Designing an antibody Fv against a lipoyl-binding domain

The target was a lipoyl-binding domain-containing protein from Actinomycetes.

Target sequence, possibly one domain of the protein: MVEVLFPMMTGDPQDQGVLTLWLVPDGDAVRPYQVLAEVTIDKFDAEINAPAAGVLTWHVQEGDEVAQGAVIATIA

Starting Fv, with heavy (H:) and light (L:) chains each numbered sequentially: VH: QVQLVESGGGVVQPGRSLRLSCAASGFTFSSYYMHWVRQAPGKGLEWVAVIDDDGSLTYYTDSVKGRFTISRDNSKNTLYLQMNTLRAEDTAVYYCARHNYDEDEQPFYGMDVWGKGTTVTVSS VL: DIQMTQSPSSLSASVGDRVTITCRASQSVGTSLNWYQQKPGKAPKLLIYAASSLQSGVPSRFSGSGSGTDFTLTISSLQPEDFATYYCQQSYQIPLTFGGGTKVEIK

Backbone model:
């Protein structure tokens, strides 16, 4: 089981971001580096790439406010 | 025996192009993610680019985006790096590397097979 | 981007010494951390993958440990052929990044 984390995108770890879009459905299989989601924090946007192959399980929903470093999904 | 052999390096002027090739043998090339990694003289390793097994996913380090293109021809077991608009800071030994990846099992593994490298020198 | 900081940048040691090299990631990479050895004029060689897994053909005196942000490569009894530069590398997040390297020299 590999955890997918909201990335550290700002110099202040207290800043929270938003998961803006899931590109892969909950429960679908993913490949390494496949784009899973889009996130934003402050003025920064990023794509989240899969760190491993496996089945994706969402831990947060689109529009959720998420702390940097928090688990947004698991791959197993 | 698993082998990667790079070619196509040379001495070129800034602004010119080069195409590197990496010939693979001894394994099922079409099943592996492949990388380019470079090393400037006297410096550490710098990841340049990755391509997935069928070429549908490509990613680059920021300093080469828009100038370099990684590609592969699975029918020829060959990986390529097209380097356009070369700059002095692109001077390096360029390695191709196989990413050890088991589709059926486990997390992404390290780069387990490397070529000997090909040297690119960009100077006026 | 995830910055990888290796420490020390160089060290001198004698044959038979226990050598420890550390690698720190600027954010968690889980166990997606690899170690490579490189000798002058040669390509890098994978030693450890997934933080602690020994690559096939690598002597058992090499070991890796850690998860998250702090990782260690240990050589339990340094041999003459182990004088080289060692790199850590995270494969968790694009762009993939290497540490700056640790040069191990004979004392």
């Amino acid at each position: 089981m590999v955890e997918v984390l909201f990335p550290m995108m700002t110099g202040d770890p207290q800043d929270q971001g938003v998961l803006t879009l899931w590109l892969v459905p909950d429960g679908d299989a993913v490949r390494p580096y496949q784009v899973l989601a889009e996130v934003t924090i402050d003025k920064f946007d990023a794509e989240i790439n899969a760190p491993a192959a496996g089945v994706l399980t969402w831990h947060v929903q689109e529009g959720d406010e998420v702390a940097q470093g928090a688990v947004i999904a698991t791959i197993a | 025996q698993v082998q990667l052999v790079e070619s196509g390096g040379g001495v070129v002027q800034p602004g010119r192009s080069l195409r590197l090739s990496c010939a693979a043998s001894g394994f099922t090339f079409s099943s592996y993610y492949m990388h380019w990694v470079r090393q400037a003289p006297g410096k550490g390793l710098e990841w340049v680019a990755v391509i997935d097994d069928d070429g549908s996913l490509t990613y680059y380090t920021d300093s080469v985006k828009g100038r370099f293109t990684i590609s592969r021809d699975n029918s020829k077991n060959t990986l390529y790096l097209q380097m356009n608009t070369l700059r002095a800071e692109d001077t390096a030994v360029y390695y191709c590397a196989r990413h050890n990846y088991d589709e059926d099992e486990q997390p992404f593994y390290g780069m387990d097979v490397w070529g000997k490298g090909t040297t690119v020198t960009v100077s006026s | 981007d995830i910055q990888m900081t290796q420490s020390p940048s160089s060290l001198s040691a004698s044959v038979g010494d226990r050598v420890t090299i550390t690698c720190r990631a600027s954010q968690s990479v889980g166990t997606s951390l690899n170690w490579y050895q490189q000798k002058p004029g040669k390509a890098p060689k994978l030693l450890i993958y997934a933080a602690s897994s020994l690559q096939s053909g690598v002597p058992s005196r090499f070991s890796g440990s850690g998860s998250g942000t702090d990782f260690t490569l240990t050589i339990s009894s340094l041999q003459p052929e182990d004088f080289a530069t060692y790199y850590c590398q995270q494969s968790y997040q694009i762009p993939l990044t290497f540490g700056g390297g640790t040069k191990v020299e004979i004392k």

All structures and effects on binding here were computed rather than measured, with each outcome reflecting how a structure prediction model judged the interface.

The first step, H:Y101N/L:I94A/L:L96F, ranked far worse than the starting design. Originally, H:Y101 in CDR-H3 lay against target P32 and A53, while L:I94 and L:L96 in CDR-L3 both touched target Y33. The variant could not be placed on the target with confidence, so its contacts were unknown. Shrinking two side chains and enlarging a third may have spoiled the fit, but no single swap could be blamed.

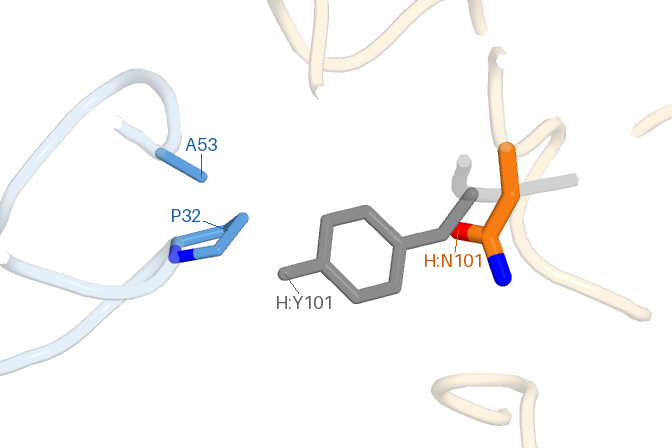
H:Y101N near target P32 and A53, with the old side chain in gray, the new one in orange and target residues in blue. The close-ups each come from a single predicted structure, whose polar contacts are dashed; the discussion ignores those that don't recur across predictions.

Step 2, H:P107Y, left the ranking about where it was. The proline in CDR-H3 had only grazed target V2 and A52, and the tyrosine found no lasting partner. Little seemed to depend on this side chain, and the starting design remained the running best.

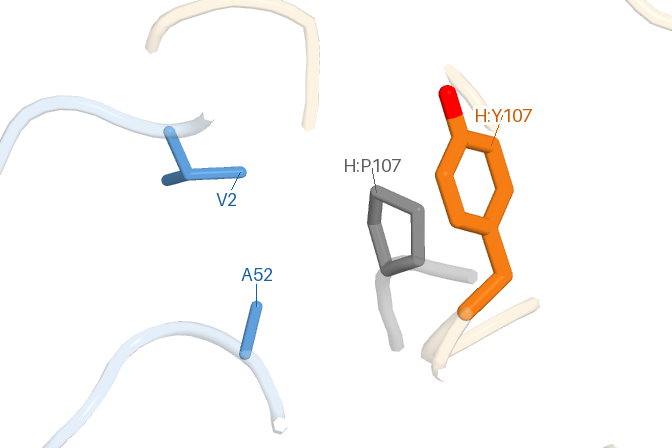
H:P107Y with target V2 and A52.

In step 3, L:S28G/L:S91T/L:L96Y was predicted to impair binding severely. L:S28 had brushed target L5, the backbone of L:S91 had hydrogen-bonded to target Y33, and L:L96 had rested against that same tyrosine. No reliable pose emerged. As in step 1, an aromatic ring had replaced L:L96, which suggested crowding near target Y33, although neither step tested that swap alone.

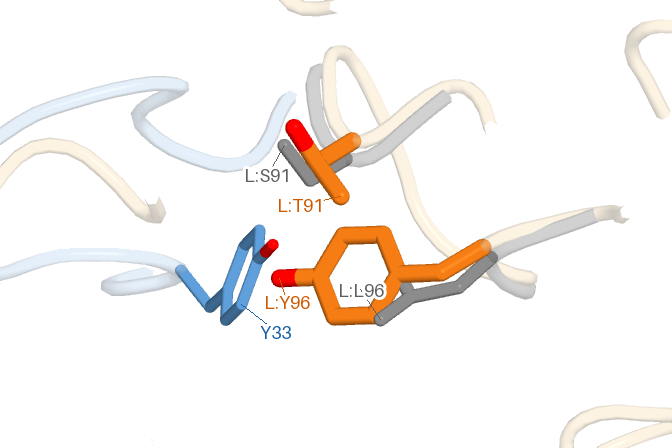
L:S91T and L:L96Y beside target Y33, with the variant laid onto the earlier design's pose.

Step 4 brought H:Q106G/H:F108L/L:S91N, which ranked better and became the running best. In CDR-H3, H:Q106 had made no stable contact, whereas glycine came lightly against target M1, V2 and A52. Leucine at H:108 kept the phenylalanine's contacts with target P32 and Y33 and added P51 and A52. L:N91 preserved the backbone hydrogen bond to target Y33. A flexible glycine and a smaller hydrophobic side chain may have let the loop settle closer, though the gain belonged to the three swaps together.

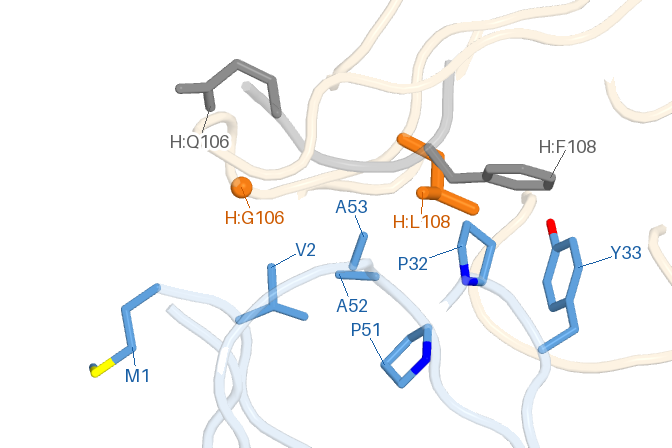
H:F108L and H:Q106G with target M1, V2, P32, Y33 and P51 to A53.

H:H99E, in step 5, was predicted to improve binding and was carried forward. The histidine in CDR-H3 had simply leaned on target Y33, while glutamate kept that contact and added a hydrogen bond. A carboxylate is a good acceptor for a tyrosine hydroxyl, which plausibly explained the gain. Nearby, H:V50, H:L57 and H:Y59 picked up contacts with target Y33, Q34 and V35, respectively. In exchange, H:Y59 lost its hydrogen bond to target N49, and CDR-H3 gave up contacts with target V2 and P51.

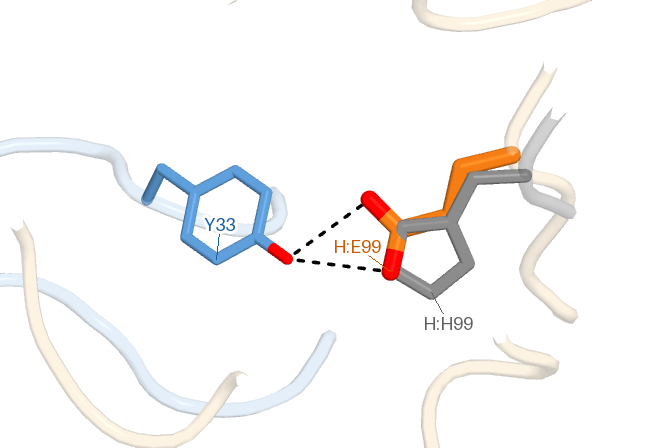
H:H99E next to target Y33.

Step 6, H:L57I/L:Q27N/L:L96E, ranked far worse than the running best. Isoleucine at H:57 touched target Y33 as well as Q34, but the shorter amide at L:27 lost the hydrogen bond to the backbone of target M8. L:E96 formed a hydrogen bond to target Y33, while H:E99 stopped packing against that ring. Burying another carboxylate around the same tyrosine may have cost more than the new bond returned.

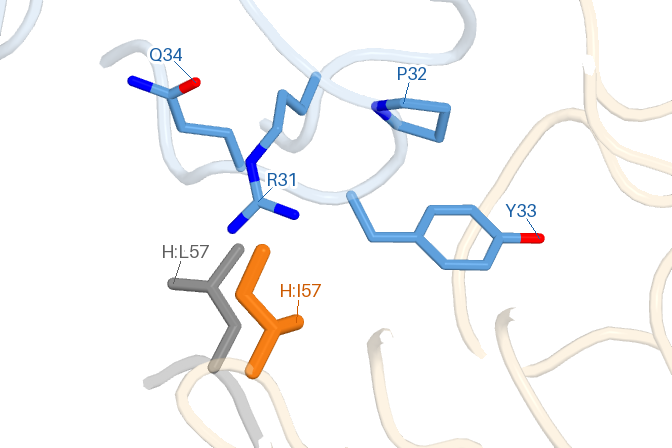
H:L57I alongside target R31, P32, Y33 and Q34.

With L:L96T alone, the step 7 design was predicted to bind much more weakly. Leucine had pressed against target Y33, and the shorter, more polar threonine made no consistent contact. L:Q93 also lost its packing and backbone hydrogen bond with target N49, although H:Y59 regained a bond to that residue. This isolated swap suggested that L:96 needed enough hydrophobic reach to meet the target's ring.

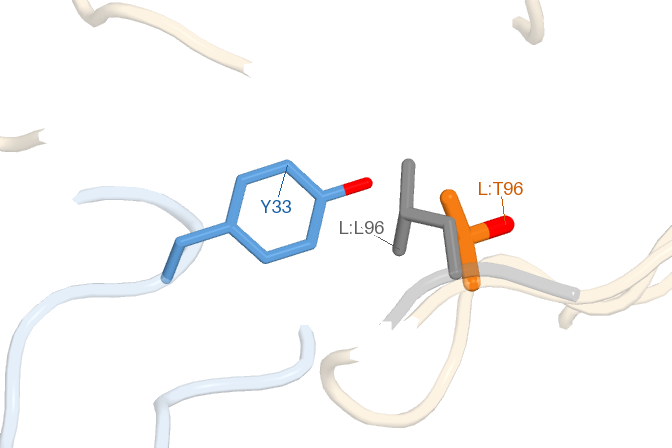
L:L96T beside target Y33.

Step 8 tried H:E105S, with no appreciable change in rank. The glutamate had skimmed target A53, and serine made similarly faint contact with target A53, G54 and A76. Charge at this edge of the interface appeared to matter little, and the swap was not kept.

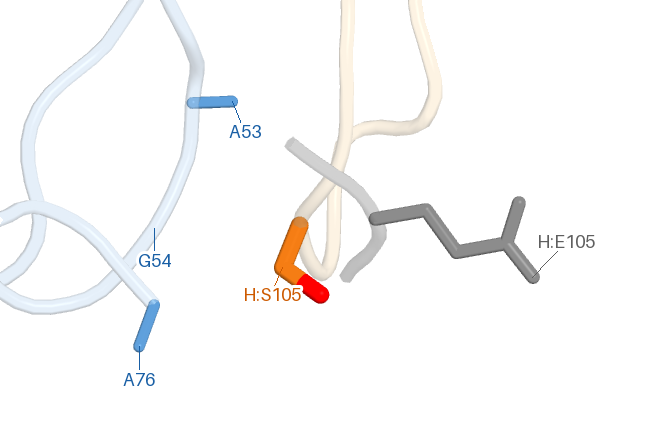
H:E105S with target A53, G54 and A76.

The step 9 design, H:L57M/H:P107Y/L:S32N, was predicted to bind more tightly and became the running best. In CDR-L1, L:S32 had scarcely reached target P51, but the longer asparagine hydrogen-bonded to its backbone. Methionine at H:57 lay against target Q34 as leucine had, and H:107 still had no settled contact. Elsewhere, L:N91 gained packing against target Y33 and H:S56 lost a hydrogen bond to target R31. The new backbone bond was the likeliest explanation, since H:P107Y had been neutral earlier, but L:S32N was never tested alone.

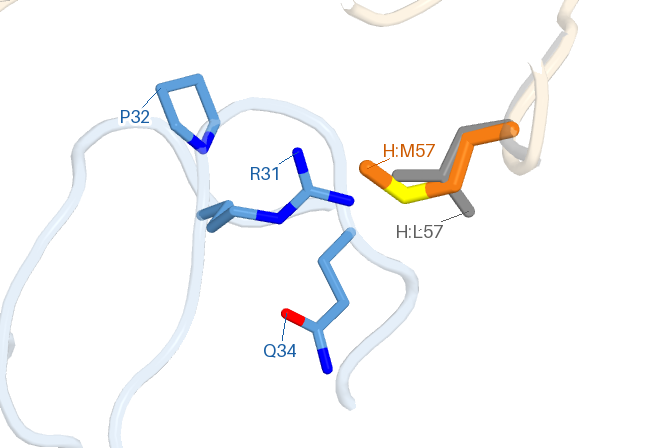
H:L57M near target R31, P32 and Q34.

Step 10 combined H:Y59L/L:N32S/L:Y92I and ranked far worse. Each swap removed hydrogen bonding to the target's backbone: H:Y59 had bonded to Y33, L:N32 to P51, and L:Y92 to E3 and L5. H:L59 still touched target Y33 and L:I92 still touched target P51, but aliphatic side chains have no hydroxyl to offer. The bond from L:Q93 to target N49 disappeared too. Nonpolar contact alone apparently could not replace this polar network.

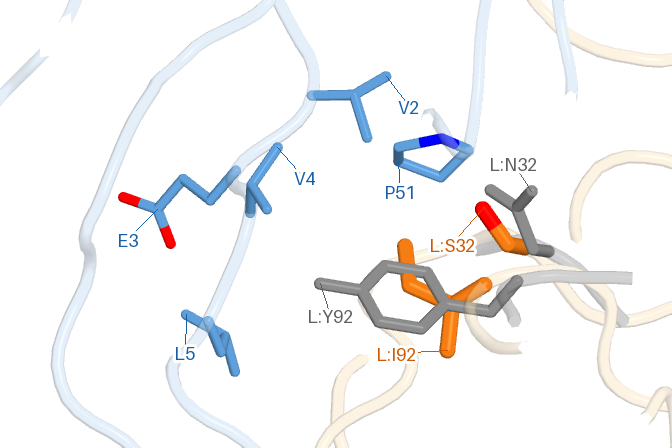
L:Y92I and L:N32S with target V2 to L5 and P51.

Predicted binding was essentially unchanged by H:M57F in step 11. The phenylalanine in CDR-H2 kept the contact with target Q34 and extended to Y33, while H:Y59 gained a hydrogen bond to the backbone of target V35. The contacts did not explain why these additions brought no benefit, and methionine stayed.

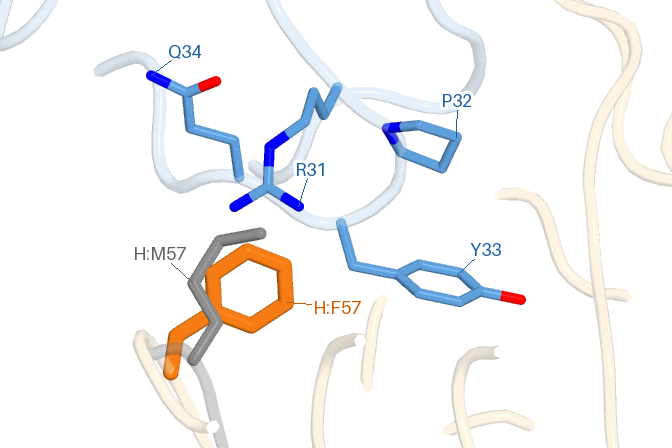
H:M57F alongside target R31, P32, Y33 and Q34.

In step 12, H:E99A/H:L108F/L:I94L was predicted to impair binding greatly. Alanine gave up both the hydrogen bond and the packing that H:E99 had made with target Y33. Phenylalanine at H:108 held on to target P32 but not Y33, and L:N91 lost its packing there as well. Leucine at L:94 kept the isoleucine's contacts. The damage probably came from opening up the pocket around the target's tyrosine.

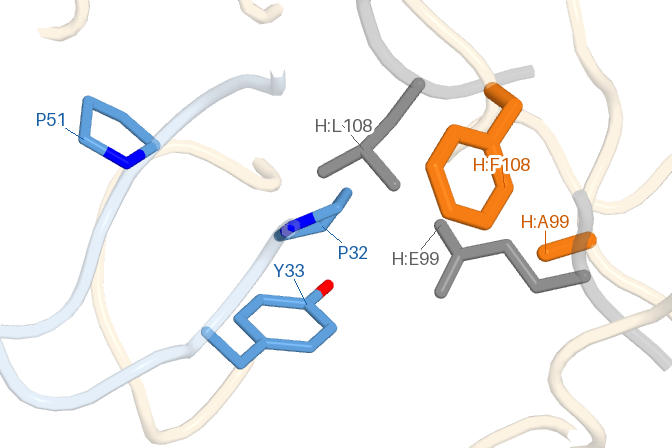
H:L108F and H:E99A with target P32, Y33 and P51.

Step 13 made L:I94L by itself, and it ranked about level with the running best. Leucine sat against target Y33 and N49 just as isoleucine had, while H:H35 gained a contact with target Y33 and L:N91 lost one. The swap was not retained, but its neutrality pointed to the heavy-chain swaps as the source of the loss in step 12.

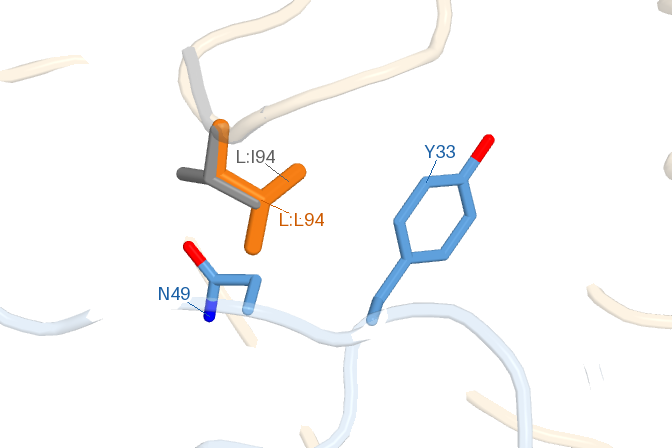
L:I94L with target Y33 and N49.

H:M57L/H:L108Y/L:Y92W, in step 14, ranked far worse. Leucine at H:57 still met target Q34, but tyrosine at H:108 kept only P32 and lost Y33. Tryptophan at L:92 lay against target V2 and P51 without the tyrosine's hydrogen bonds to the E3 and L5 backbone, and H:Y101 lost touch with target A53. Either of the larger rings could have been responsible.

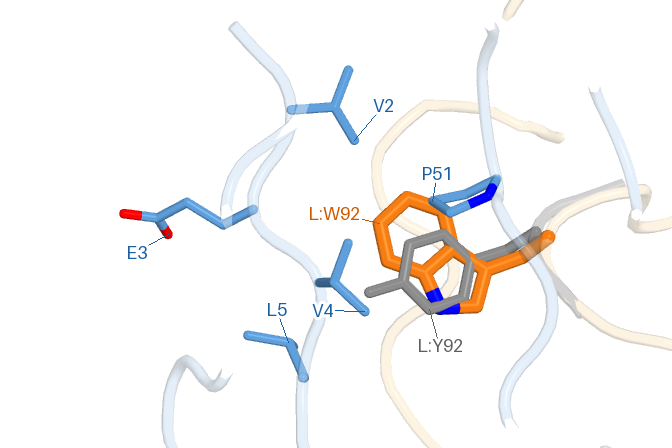
L:Y92W near target V2 to L5 and P51.

Step 15, H:G106Q/H:L108F/L:N91D, gave a design predicted to bind more weakly. In the running best, H:G106 formed a backbone-to-backbone hydrogen bond with target A53, whereas glutamine only brushed A52 and A53. Aspartate at L:91 hardly reached target Y33, and L:Q93 let go of target N49. Phenylalanine at H:108 actually touched more of the target than leucine had, adding P51 and A52, but that apparently did not offset the losses.

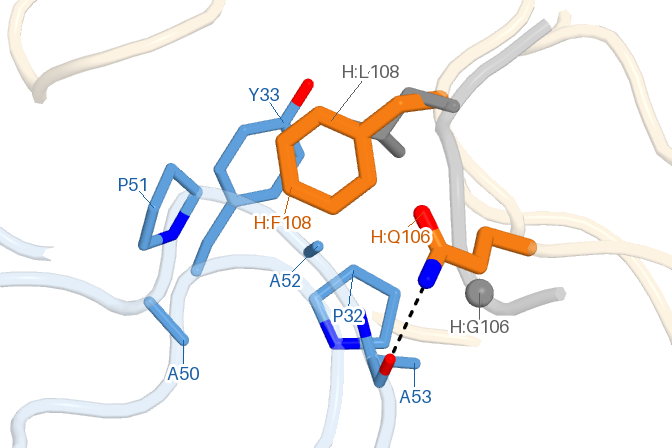
H:L108F and H:G106Q with target P32, Y33 and A50 to A53.

In step 16, L:L96I made little difference to the ranking and was not kept. Isoleucine rested against target Y33 as leucine had. Since isoleucine and threonine are both branched at the beta carbon, the loss in step 7 more likely reflected threonine's small size or polarity than its branching.

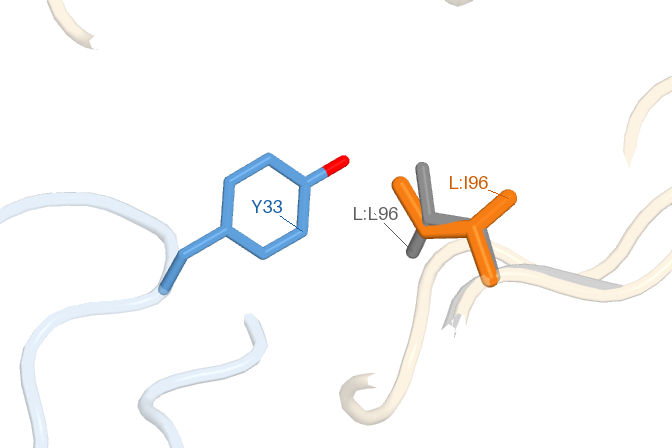
L:L96I beside target Y33.

Step 17, H:Y33L, ranked about the same as the running best, which stayed in place. The binder's tyrosine in CDR-H1 had hydrogen-bonded to the backbone of target P32 and touched both P32 and Y33. Leucine kept only the contact with target Y33. Meanwhile, target R31 gained a salt bridge with H:D54, a hydrogen bond with H:S56 and packing from H:M57, which may have compensated.

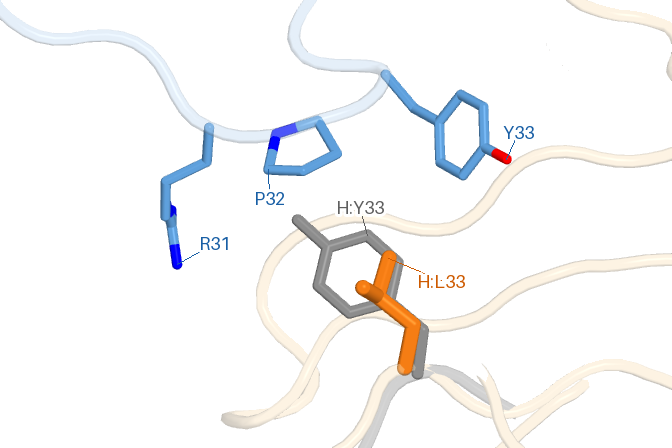
H:Y33L with target R31, P32 and Y33.

The best design overall was the one from step 9, which ranked far better than the start and had a confidently predicted interface. It carried H:Q106G/H:F108L/L:S91N from step 4, H:H99E from step 5 and H:L57M/H:P107Y/L:S32N from step 9.

Final sequence: VH: QVQLVESGGGVVQPGRSLRLSCAASGFTFSSYYMHWVRQAPGKGLEWVAVIDDDGSMTYYTDSVKGRFTISRDNSKNTLYLQMNTLRAEDTAVYYCARENYDEDEGYLYGMDVWGKGTTVTVSS VL: DIQMTQSPSSLSASVGDRVTITCRASQSVGTNLNWYQQKPGKAPKLLIYAASSLQSGVPSRFSGSGSGTDFTLTISSLQPEDFATYYCQQNYQIPLTFGGGTKVEIK

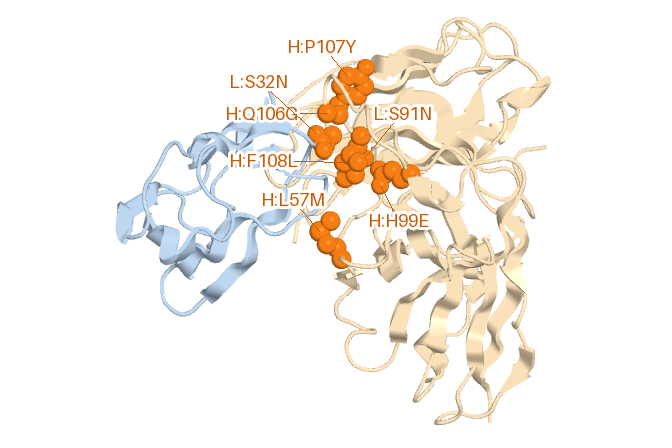
The whole final complex, with the target in pale blue, the binder in pale orange and side chains that differ from the start as orange spheres.

Above all, the predictions favored a close-fitting pocket around target Y33, lined by H:Y33, H:V50, H:Y59, H:E99, H:L108, L:N91, L:I94 and L:L96. The clearest preferences, both from single swaps, were for a hydrogen-bonding glutamate at H:99 and for leucine or isoleucine at L:96. Leucine at H:108 and glycine at H:106 were also favored, though only in combination with other swaps.

Around that pocket, the predictions favored hydrogen bonds to the target's backbone: H:Y59 to Y33, H:G106 to A53, L:Q27 to M8, L:N32 to P51, L:Y92 to E3 and L5, and L:Q93 to N49. H:Y101 covered target P32 and A53, and H:D52 and H:D53 formed salt bridges with target R31, although those aspartates were never varied. H:33, H:57, H:105, H:107 and L:94 each tolerated the single swap tried there.

The clearest thing to avoid was a small polar side chain at L:96. Designs also ranked far worse when their swaps included an aromatic or acidic residue at L:96, alanine at H:99, or replacement of the tyrosine at H:59, H:101 or L:92. Extra bulk or extra contacts alone did not reliably improve predicted binding, and the favored designs kept target Y33 enclosed while holding the surrounding backbone with hydrogen bonds.